The target is DUF4329 domain-containing protein, possibly only one domain of it.
Target sequence: MKIVSVILAAALGAGNPAWAQDTSELQLVKRVFDQLQPISISKNREYCGYIGRDAAGNVAFTKARRGRKGTCVPRDPDELAVVTASYHTHGAYSPNYVNELPSVEDMDGDEAEGIDGWVATPGGRLWYVDTQEMTIHLICDLGCLPADPAFVEGDTGEILPSYRYKALVQKIEEVGG
Starting binder sequence: QEFSDDEKRHLGNRMARAMKKSGIFADESDEKEFREKMMQIKTAEDLEKLMEEFMEKFKERQDANQ

The predicted pose of the binder on its target:
Amino acid sequence: MKIVSVILAAALGAGNPAWAQDTSELQLVKRVFDQLQPISISKNREYCGYIGRDAAGNVAFTKARRGRKGTCVPRDPDELAVVTASYHTHGAYSPNYVNELPSVEDMDGDEAEGIDGWVATPGGRLWYVDTQEMTIHLICDLGCLPADPAFVEGDTGEILPSYRYKALVQKIEEVGG
Amino acid sequence: QEFSDDEKRHLGNRMARAMKKSGIFADESDEKEFREKMMQIKTAEDLEKLMEEFMEKFKERQDANQ
Repeated sequence: MKIVSVILAAALGAGNPAWAQDTSELQLVKRVFDQLQPISISKNREYCGYIGRDAAGNVAFTKARRGRKGTCVPRDPDELAVVTASYHTHGAYSPNYVNELPSVEDMDGDEAEGIDGWVATPGGRLWYVDTQEMTIHLICDLGCLPADPAFVEGDTGEILPSYRYKALVQKIEEVGG
Repeated sequence: QEFSDDEKRHLGNRMARAMKKSGIFADESDEKEFREKMMQIKTAEDLEKLMEEFMEKFKERQDANQ
């Protein structure tokens, strides 16, 4: 009975349950950021692209575009049949920028595209931008991703595990002045 | 295979969003309980059992309102 159930689950899994796609997307974005963080930090530039699924239904990503210190416009996602999220890095550590969090503009941009987002920070944090709830969620904390060796914690104050849109606006105003 | 903590956190956030939109949670305390239990699961079987638990709680509330 359990053997038959496993066989049926494998056959039914041809459409991949939603949770398997979510975990595969997380695993993929972490691998993408593992590659991008060292160069993003050394060049002090954002790198960006899209995550989604290809025509076969497998999680996939677009090749990163090298952006600027505070902005990045990703390539058109022609290789993706479905775009589920953007991704980008925040470059190198700087005490002059609030870059340990997604920006309000990151949330607005993803919402305007009708997708979610993934953000890597100089301290090696990984954030998920949920545009249906307009909330950011910390997925893994300091040092989870490759981090800037010059990173100094404390410039952003206490980092909470999530921020709704208005709370993020308030947080950034408090620390950015 | 077992979920990592990062996977549990991400899945918990994604599933809680969908369940809230569908009216599954009685209140914010119910949603918090779900997120906490998501961090305690290990396998896909554990996840299925947790979903069954919350679907049963939802059905019991609907039945009690008749």
Everything below, structures and outcomes alike, is computed by a structure prediction model; none of it has been tested at the bench.

Does D6G+A44L leave binding unchanged?

Result: No, predicted binding goes up, and this mutant becomes the best design so far. Asp6 sits in the binder's first helix, where it forms a salt bridge with the target's Lys30 and rests against Cys140. Gly6 has no side chain and only grazes Leu138 and Ile139. In the third helix, Ala44 sits on the target's Trp19, while Leu44 lightly meets Thr23 and Gln27. The whole pose shifts. The binder's Glu7 now pairs with Lys30 and its backbone hydrogen-bonds to the backbone of Ile139, while the side chain of Ser4 also bonds to that residue's backbone. Glycine's small size probably lets the two chains come closer here, but the mutations arrive together, so neither can claim the gain.

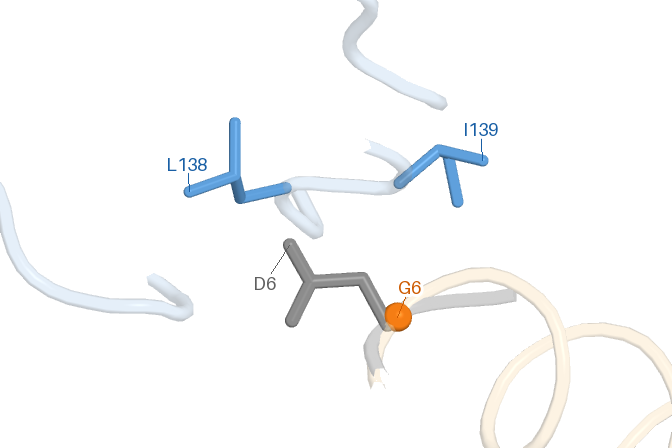
Close-up of D6G with the old binder laid onto the new pose, showing the old side chain in gray, the new one in orange and the target's Leu138 and Ile139 in blue. Each close-up shows one of several predicted models, with close polar atoms joined by dashes; the text follows the consensus of the predictions, so the two can differ.

Where does the L44N+E56K variant land relative to the best design so far?

Result: On par, the model predicts, so Leu44 and Glu56 stay. Both positions are in the third helix. Leu44 has only light contact with the target's Thr23 and Gln27, and Asn44 keeps a light touch on Thr23 alone. Residue 56 has no lasting contact with the target as either glutamate or lysine, so even a reversal of charge goes unnoticed there. The likely reason for the tie is that neither side chain has much of a partner to lose.

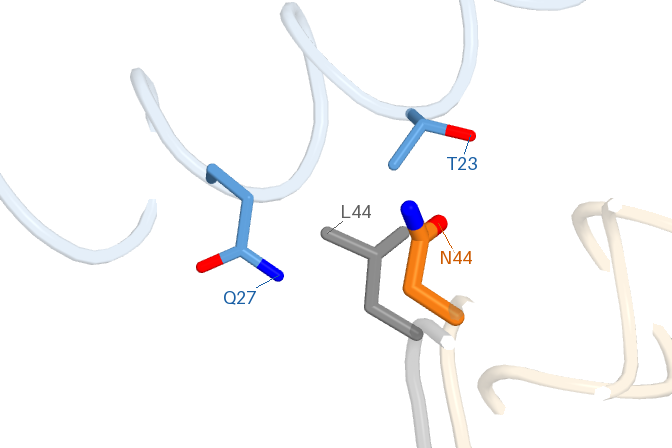
Close-up of L44N, with the target's Thr23 and Gln27.

Is M55L+Q66M something I'd regret ordering, binding-wise?

Result: Probably; predicted binding gets worse, and the best design so far keeps Met55 and Gln66. Met55, in the third helix, lies against the target's Leu8 and Leu12. Leu55 is just as greasy but holds on to Leu12 only. At the binder's very last residue, Gln66 has a faint contact with the target's Lys2 that Met66 lacks. Methionine's longer side chain may be what reaches Leu8, though the loss can't be pinned on one mutation.

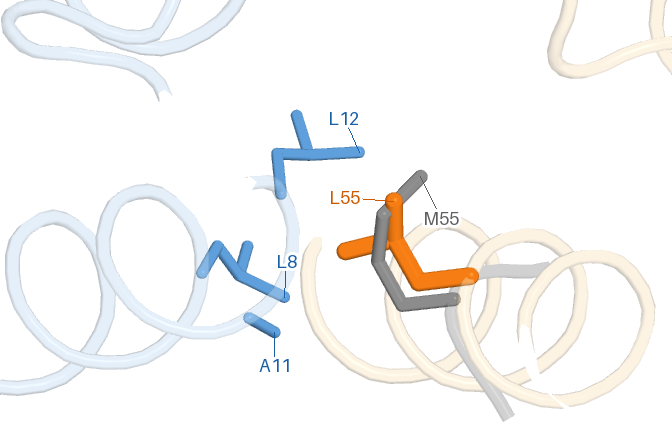
Close-up of M55L, with the target's Leu8, Ala11 and Leu12.

Does R14W+R17K leave binding unchanged?

Result: No, predicted binding goes down, and by a lot; the model no longer settles on a pose it trusts. Both arginines are in the first helix of the best design so far, which retains them. Arg14 forms salt bridges with the target's Asp22 and Asp116, and Arg17 does the same with Asp130 and Glu133. Lys17 keeps its positive charge, but Trp14 has none to offer the two aspartates. That missing charge is a reasonable suspect, though the trial doesn't separate the two mutations, and without a dependable pose there are no new contacts to read.

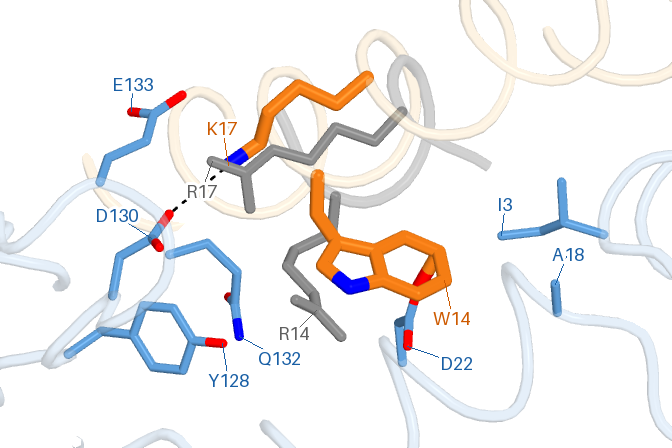
Close-up of R14W and R17K, with target residues including Asp22, Tyr128, Asp130 and Glu133.

Where does the H10S+E48D variant land relative to the best design so far?

Result: Far below it, by prediction, again with no pose to rely on, so His10 and Glu48 remain. His10, in the first helix, nestles among the target's Trp118, Tyr128 and Ile139. Glu48, in the third helix, rests on Trp19. Asp48 is a modest change, with the same charge on a slightly shorter side chain. Ser10 is a drastic one, because a small polar group replaces an aromatic ring that has two aromatic neighbors on the target. The lost ring is the likelier cause, but that remains an inference.

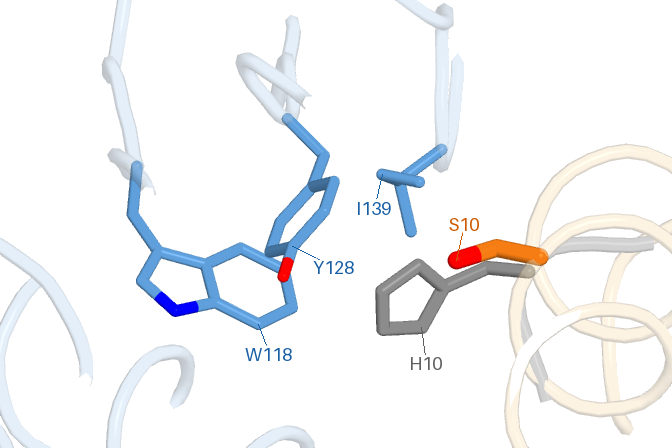
Close-up of H10S, with the variant laid onto the earlier design's pose and the target's Trp118, Tyr128 and Ile139 shown.

Is R14K+A18N something I'd regret ordering, binding-wise?

Result: No, it improves predicted binding, and with both mutations carried forward this mutant is now the best design so far. Arg14 has salt bridges to the target's Asp22 and Asp116. Lys14 keeps the one with Asp116, still rests against Asp22, and adds a hydrogen bond to Tyr128. Further along the same helix, Ala18 has no steady contact, while Asn18 lightly touches the target's own Ala18. Lysine preserves the positive charge that this acidic spot seems to call for. Why it should beat arginine isn't clear from the contacts, and Asn18 may contribute.

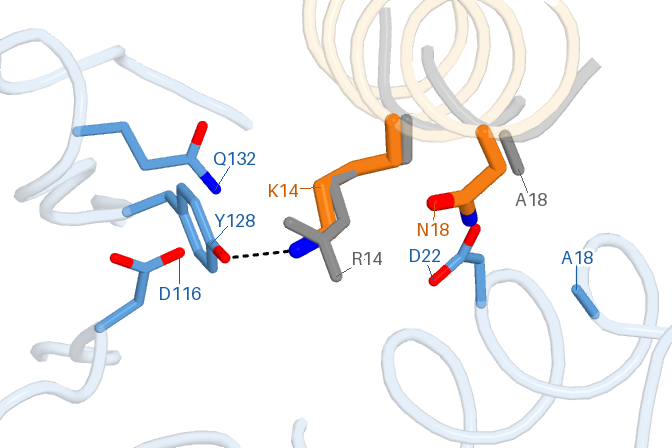
Close-up of R14K and A18N, with the target's Ala18, Asp22, Asp116, Tyr128 and Gln132.

Does G6E+E48M leave binding unchanged?

Result: No, predicted binding goes down sharply, so Gly6 and Glu48 stay. Gly6 only brushes the target's Leu138 and Ile139; Glu6 leans on both. Yet the backbone hydrogen bond between the binder's Glu7 and the target's Ile139 disappears, as does the contact of the binder's Arg17 with Glu133. In the third helix, Met48 trades Glu48's contact with Trp19 for one with Leu12. The added bulk at position 6 may be what costs the neighboring backbone bond, though Met48 could share the blame.

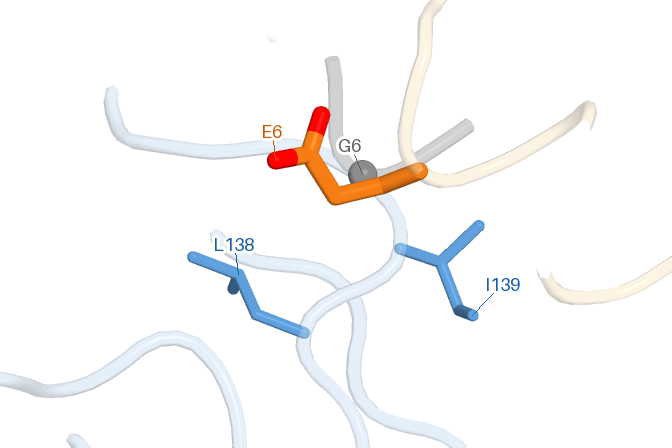
Close-up of G6E, with the target's Leu138 and Ile139.

Where does the S4W+E7V variant land relative to the best design so far?

Result: Far below it, the model predicts, and neither mutation is kept. Ser4, in the loop before the first helix, hydrogen-bonds through its side chain to the backbone of the target's Ile139. Trp4 gives that up and lies against Cys140, Asp141 and Cys144 instead. Glu7 touches Leu26 and Ile139 and pairs with Lys30. Val7 keeps the Leu26 contact and the backbone bond to Ile139, but it has no charge for Lys30. The pose shifts as well. Losing that charge pair is a plausible reason, but the large change at position 4 muddies the picture.

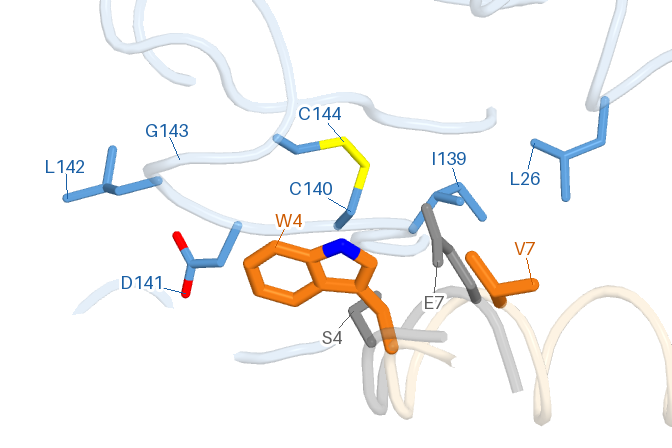
Close-up of E7V and S4W, with target residues including Leu26, Ile139, Cys140 and Cys144.

Is I24T+Q62M something I'd regret ordering, binding-wise?

Result: Not really; predicted binding is unchanged, and the best design so far stays as it is. Residue 24 sits in a loop and residue 62 in the third helix, and neither has a steady contact with the target before or after the change. One swap makes a greasy residue polar and the other does the reverse. With no target residue nearby to notice, a tie is what one would expect.

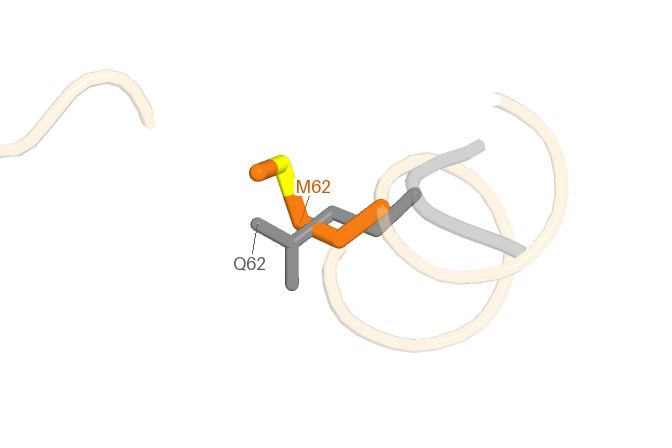
Close-up of Q62M, where no target residue is close enough to be drawn.

Does E7Y+I24T leave binding unchanged?

Result: No, predicted binding goes down by a wide margin, and the model finds no pose it is sure of. Glu7 therefore stays, with its salt bridge to the target's Lys30, its contacts with Leu26 and Ile139, and its backbone bond to Ile139. Tyr7 is bulky and uncharged, so it can't replace the salt bridge. Thr24 is an unlikely culprit, since it sits away from the target and also appears in the I24T+Q62M mutant, which ties. Suspicion therefore falls on Tyr7, through its lost charge, its added size or both.

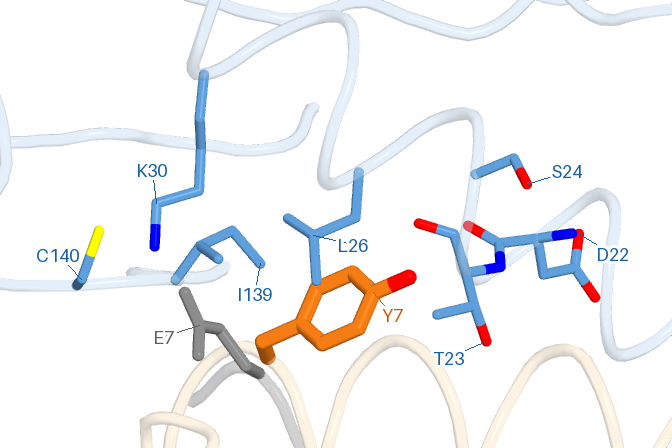
Close-up of E7Y, with the variant laid onto the earlier design's pose and target residues including Leu26, Lys30 and Ile139 shown.

Where does the L47I+F58A variant land relative to the best design so far?

Result: On par, by prediction, so Leu47 and Phe58 are retained. Both residues belong to the third helix. Leu47 rests on the target's Trp19, and Ile47, equally greasy and similar in size, does too. Phe58 has no steady contact, and Ala58 makes only a faint one with Leu8. Elsewhere, the binder's Leu11 and Leu44 gain contact with Thr23, while Arg17 loses its contact with Glu133. Keeping a greasy side chain against Trp19 probably matters more than its exact branching.

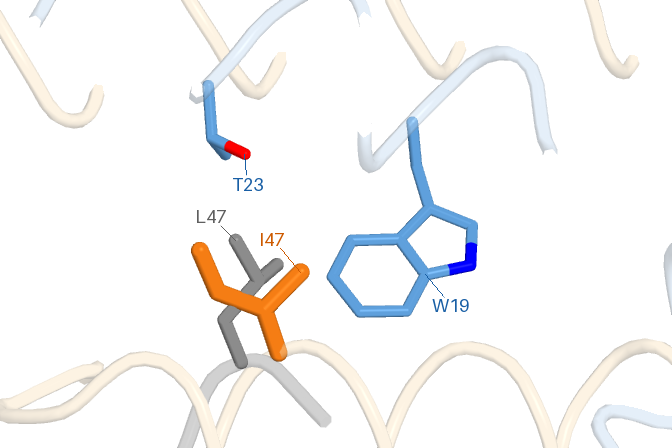
Close-up of L47I, with the target's Trp19 and Thr23, in the mutant that also carries F58A.

Is S4V+E7R something I'd regret ordering, binding-wise?

Result: Probably; predicted binding gets much worse, with no trustworthy pose, and the best design so far is untouched. Val4 can't make the side-chain hydrogen bond that Ser4 makes to the backbone of the target's Ile139. Arg7 puts a positive charge where Glu7 has a negative one, facing the target's Lys30. Like charges repel, which fits the result, but both mutations disturb real contacts and this mutant can't apportion the damage.

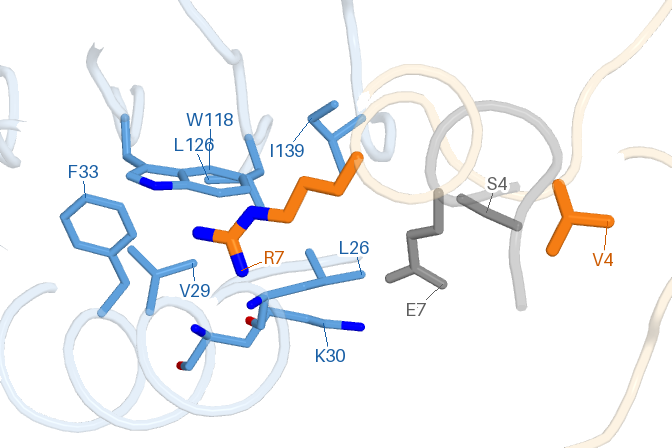
Close-up of E7R and S4V, with the variant laid onto the earlier design's pose and target residues including Leu26, Lys30 and Ile139 shown.

Does N18T+L47I leave binding unchanged?

Result: Yes, unchanged as far as the model can tell, so Asn18 and Leu47 stay. Thr18, in the first helix, touches the target's Ala18 as lightly as Asn18 does. Ile47, in the third, sits on Trp19 just as Leu47 does. The binder's Leu11 and Leu44 pick up contact with Thr23, without any visible benefit. Both swaps keep the general character of the side chain, small and polar in one case and greasy in the other, which probably explains the tie.

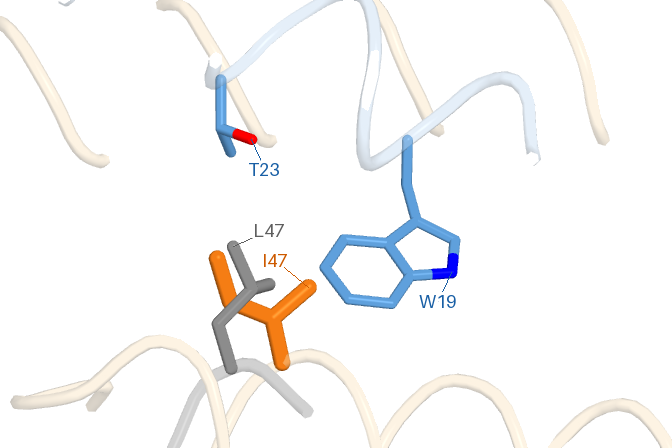
Close-up of L47I, with the target's Trp19 and Thr23, in the mutant that also carries N18T.

Where does the G6P+M51R variant land relative to the best design so far?

Result: Far below it, the model predicts, and Gly6 and Met51 remain. Pro6 sits against the target's Ile139, which Gly6 only grazes, and the binder's Phe3 gains contact with Thr23. In exchange, both hydrogen bonds to the backbone of Ile139 vanish, the one from Ser4's side chain and the one from Glu7's backbone. Arg51, in the third helix, still rests on Trp19 as Met51 does. Proline is bulkier and stiffer than glycine, which may be what upsets this stretch, though Arg51's new charge can't be excused.

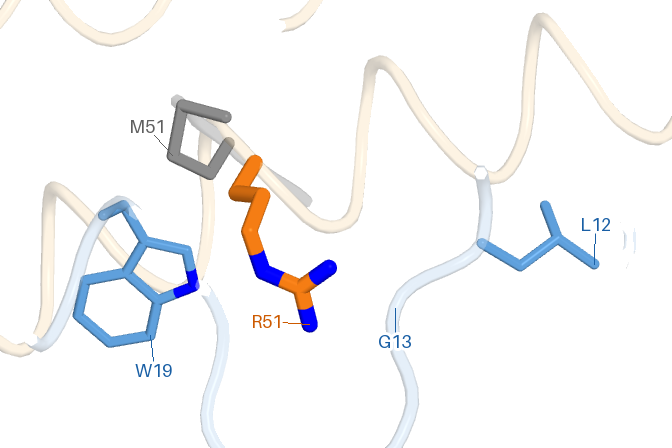
Close-up of M51R, with the target's Leu12, Gly13 and Trp19.

Is L11S+L44F something I'd regret ordering, binding-wise?

Result: Probably; predicted binding gets much worse and the pose can't be trusted, so both leucines stay. Leu11, in the first helix, lies against the target's Asp22 and Leu26. Ser11 is smaller and polar, a poor match for greasy Leu26. Leu44, in the third helix, has only light contact with Trp19 and Thr23, and Phe44 adds bulk there. The loss of greasy surface at position 11 is the likelier reason, but the pairing leaves room for doubt.

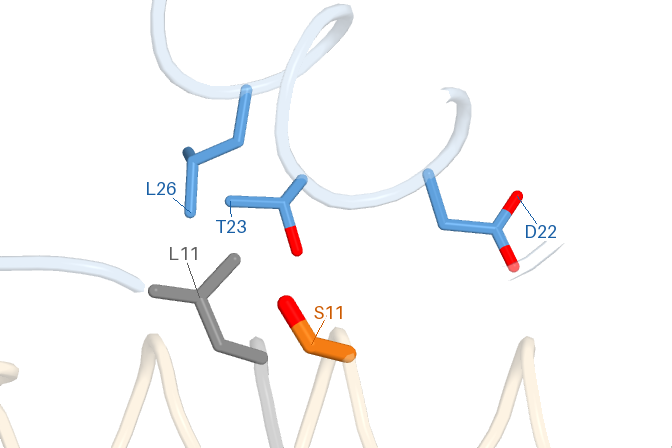
Close-up of L11S, with the target's Asp22, Thr23 and Leu26.

Does E7Q+K59S leave binding unchanged?

Result: No, predicted binding goes down, and the drop is large, so Glu7 and Lys59 are kept. Gln7 is nearly the same size and shape as Glu7 but carries no charge. It still touches the target's Leu26 and keeps the backbone bond to Ile139, yet the salt bridge with Lys30 is gone, along with the side-chain contact with Ile139. Residue 59, in the third helix, has no steady contact either way. This points to the negative charge at position 7 as the thing that counts.

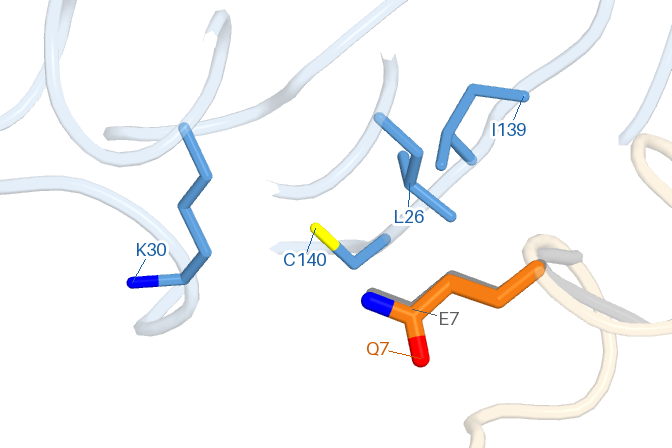
Close-up of E7Q, with the target's Leu26, Lys30, Ile139 and Cys140.

Where does the G6F+L47T variant land relative to the best design so far?

Result: Far below it in the prediction, so Gly6 and Leu47 stay. Phe6 gains plenty of surface, lying against the target's Leu138, Ile139 and Pro161, and the binder's Lys14 adds contact with Tyr128. Even so, the hydrogen bonds from Ser4 and Glu7 to the backbone of Ile139 are both lost. Thr47 still rests on Trp19, though it is smaller and more polar than leucine. A large ring at position 6 probably crowds out the close approach that glycine allows, with Thr47 as a possible accomplice.

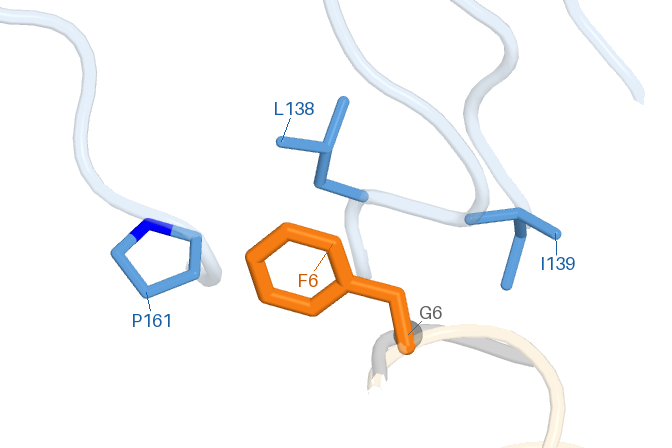
Close-up of G6F, with the target's Leu138, Ile139 and Pro161.

Is M15R+L44F something I'd regret ordering, binding-wise?

Result: Probably; predicted binding gets worse, and the best design so far stands. Met15, in the first helix, rests on the target's Trp19. Arg15 does too, and it even gains a salt bridge with Asp22. Phe44 leans on Thr23 but gives up Leu44's light touch on Trp19, and the binder's Glu48 loses its contact with Trp19 as well. The new salt bridge evidently doesn't make up for the rest, perhaps because a charged side chain suits the surroundings of Trp19 less well than a greasy one.

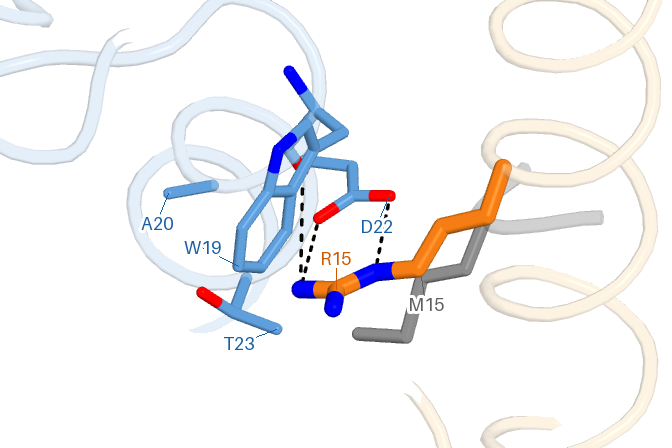
Close-up of M15R, with the target's Trp19, Ala20, Asp22 and Thr23.

Which design comes out on top? It is the R14K+A18N mutant, built on D6G+A44L, and it is predicted to bind far better than the starting design.
Final binder sequence: QEFSDGEKRHLGNKMARNMKKSGIFADESDEKEFREKMMQIKTLEDLEKLMEEFMEKFKERQDANQ

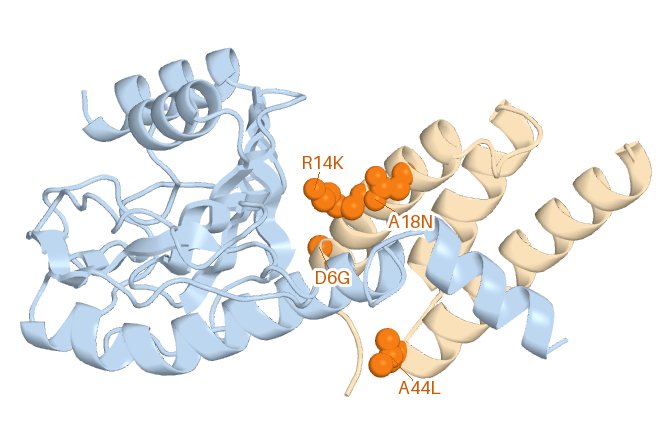
The whole final complex, with the target in pale blue, the binder in pale orange and the side chains that differ from the start as orange spheres.

So what does this target want from a binder? The predictions favor a first helix that starts close against the target's Ile139. Position 6 does best as glycine: glutamate, proline and phenylalanine all touch more of the target yet fall far behind, each time with a second mutation alongside. Position 7 wants glutamate to pair with Lys30, and valine, tyrosine, arginine and glutamine all fail there. Serine at position 4 looks useful for its hydrogen bond to Ile139, but it is only ever changed together with Glu7.

The target's acidic patch, Asp22, Asp116, Asp130 and Glu133, calls for positive charge at positions 14 and 17. Lysine serves well at 14, tryptophan looks poor, and arginine at 17 is never tested on its own. His10 suits the aromatic pair Trp118 and Tyr128, and a greasy Leu11 suits Leu26, though each is tested only once and in company.

Around Trp19 and Leu8, the predictions favor greasy side chains: methionine at 15, 51 and 55, and leucine or isoleucine at 47. Position 44 tolerates leucine or asparagine, while phenylalanine appears only in losing pairs. Positions 24, 56, 58 and 62 lie off the interface and seem free to vary. What to avoid is bulk at position 6, any loss of the negative charge at 7, and trading the greasy contacts near Trp19 for new charges.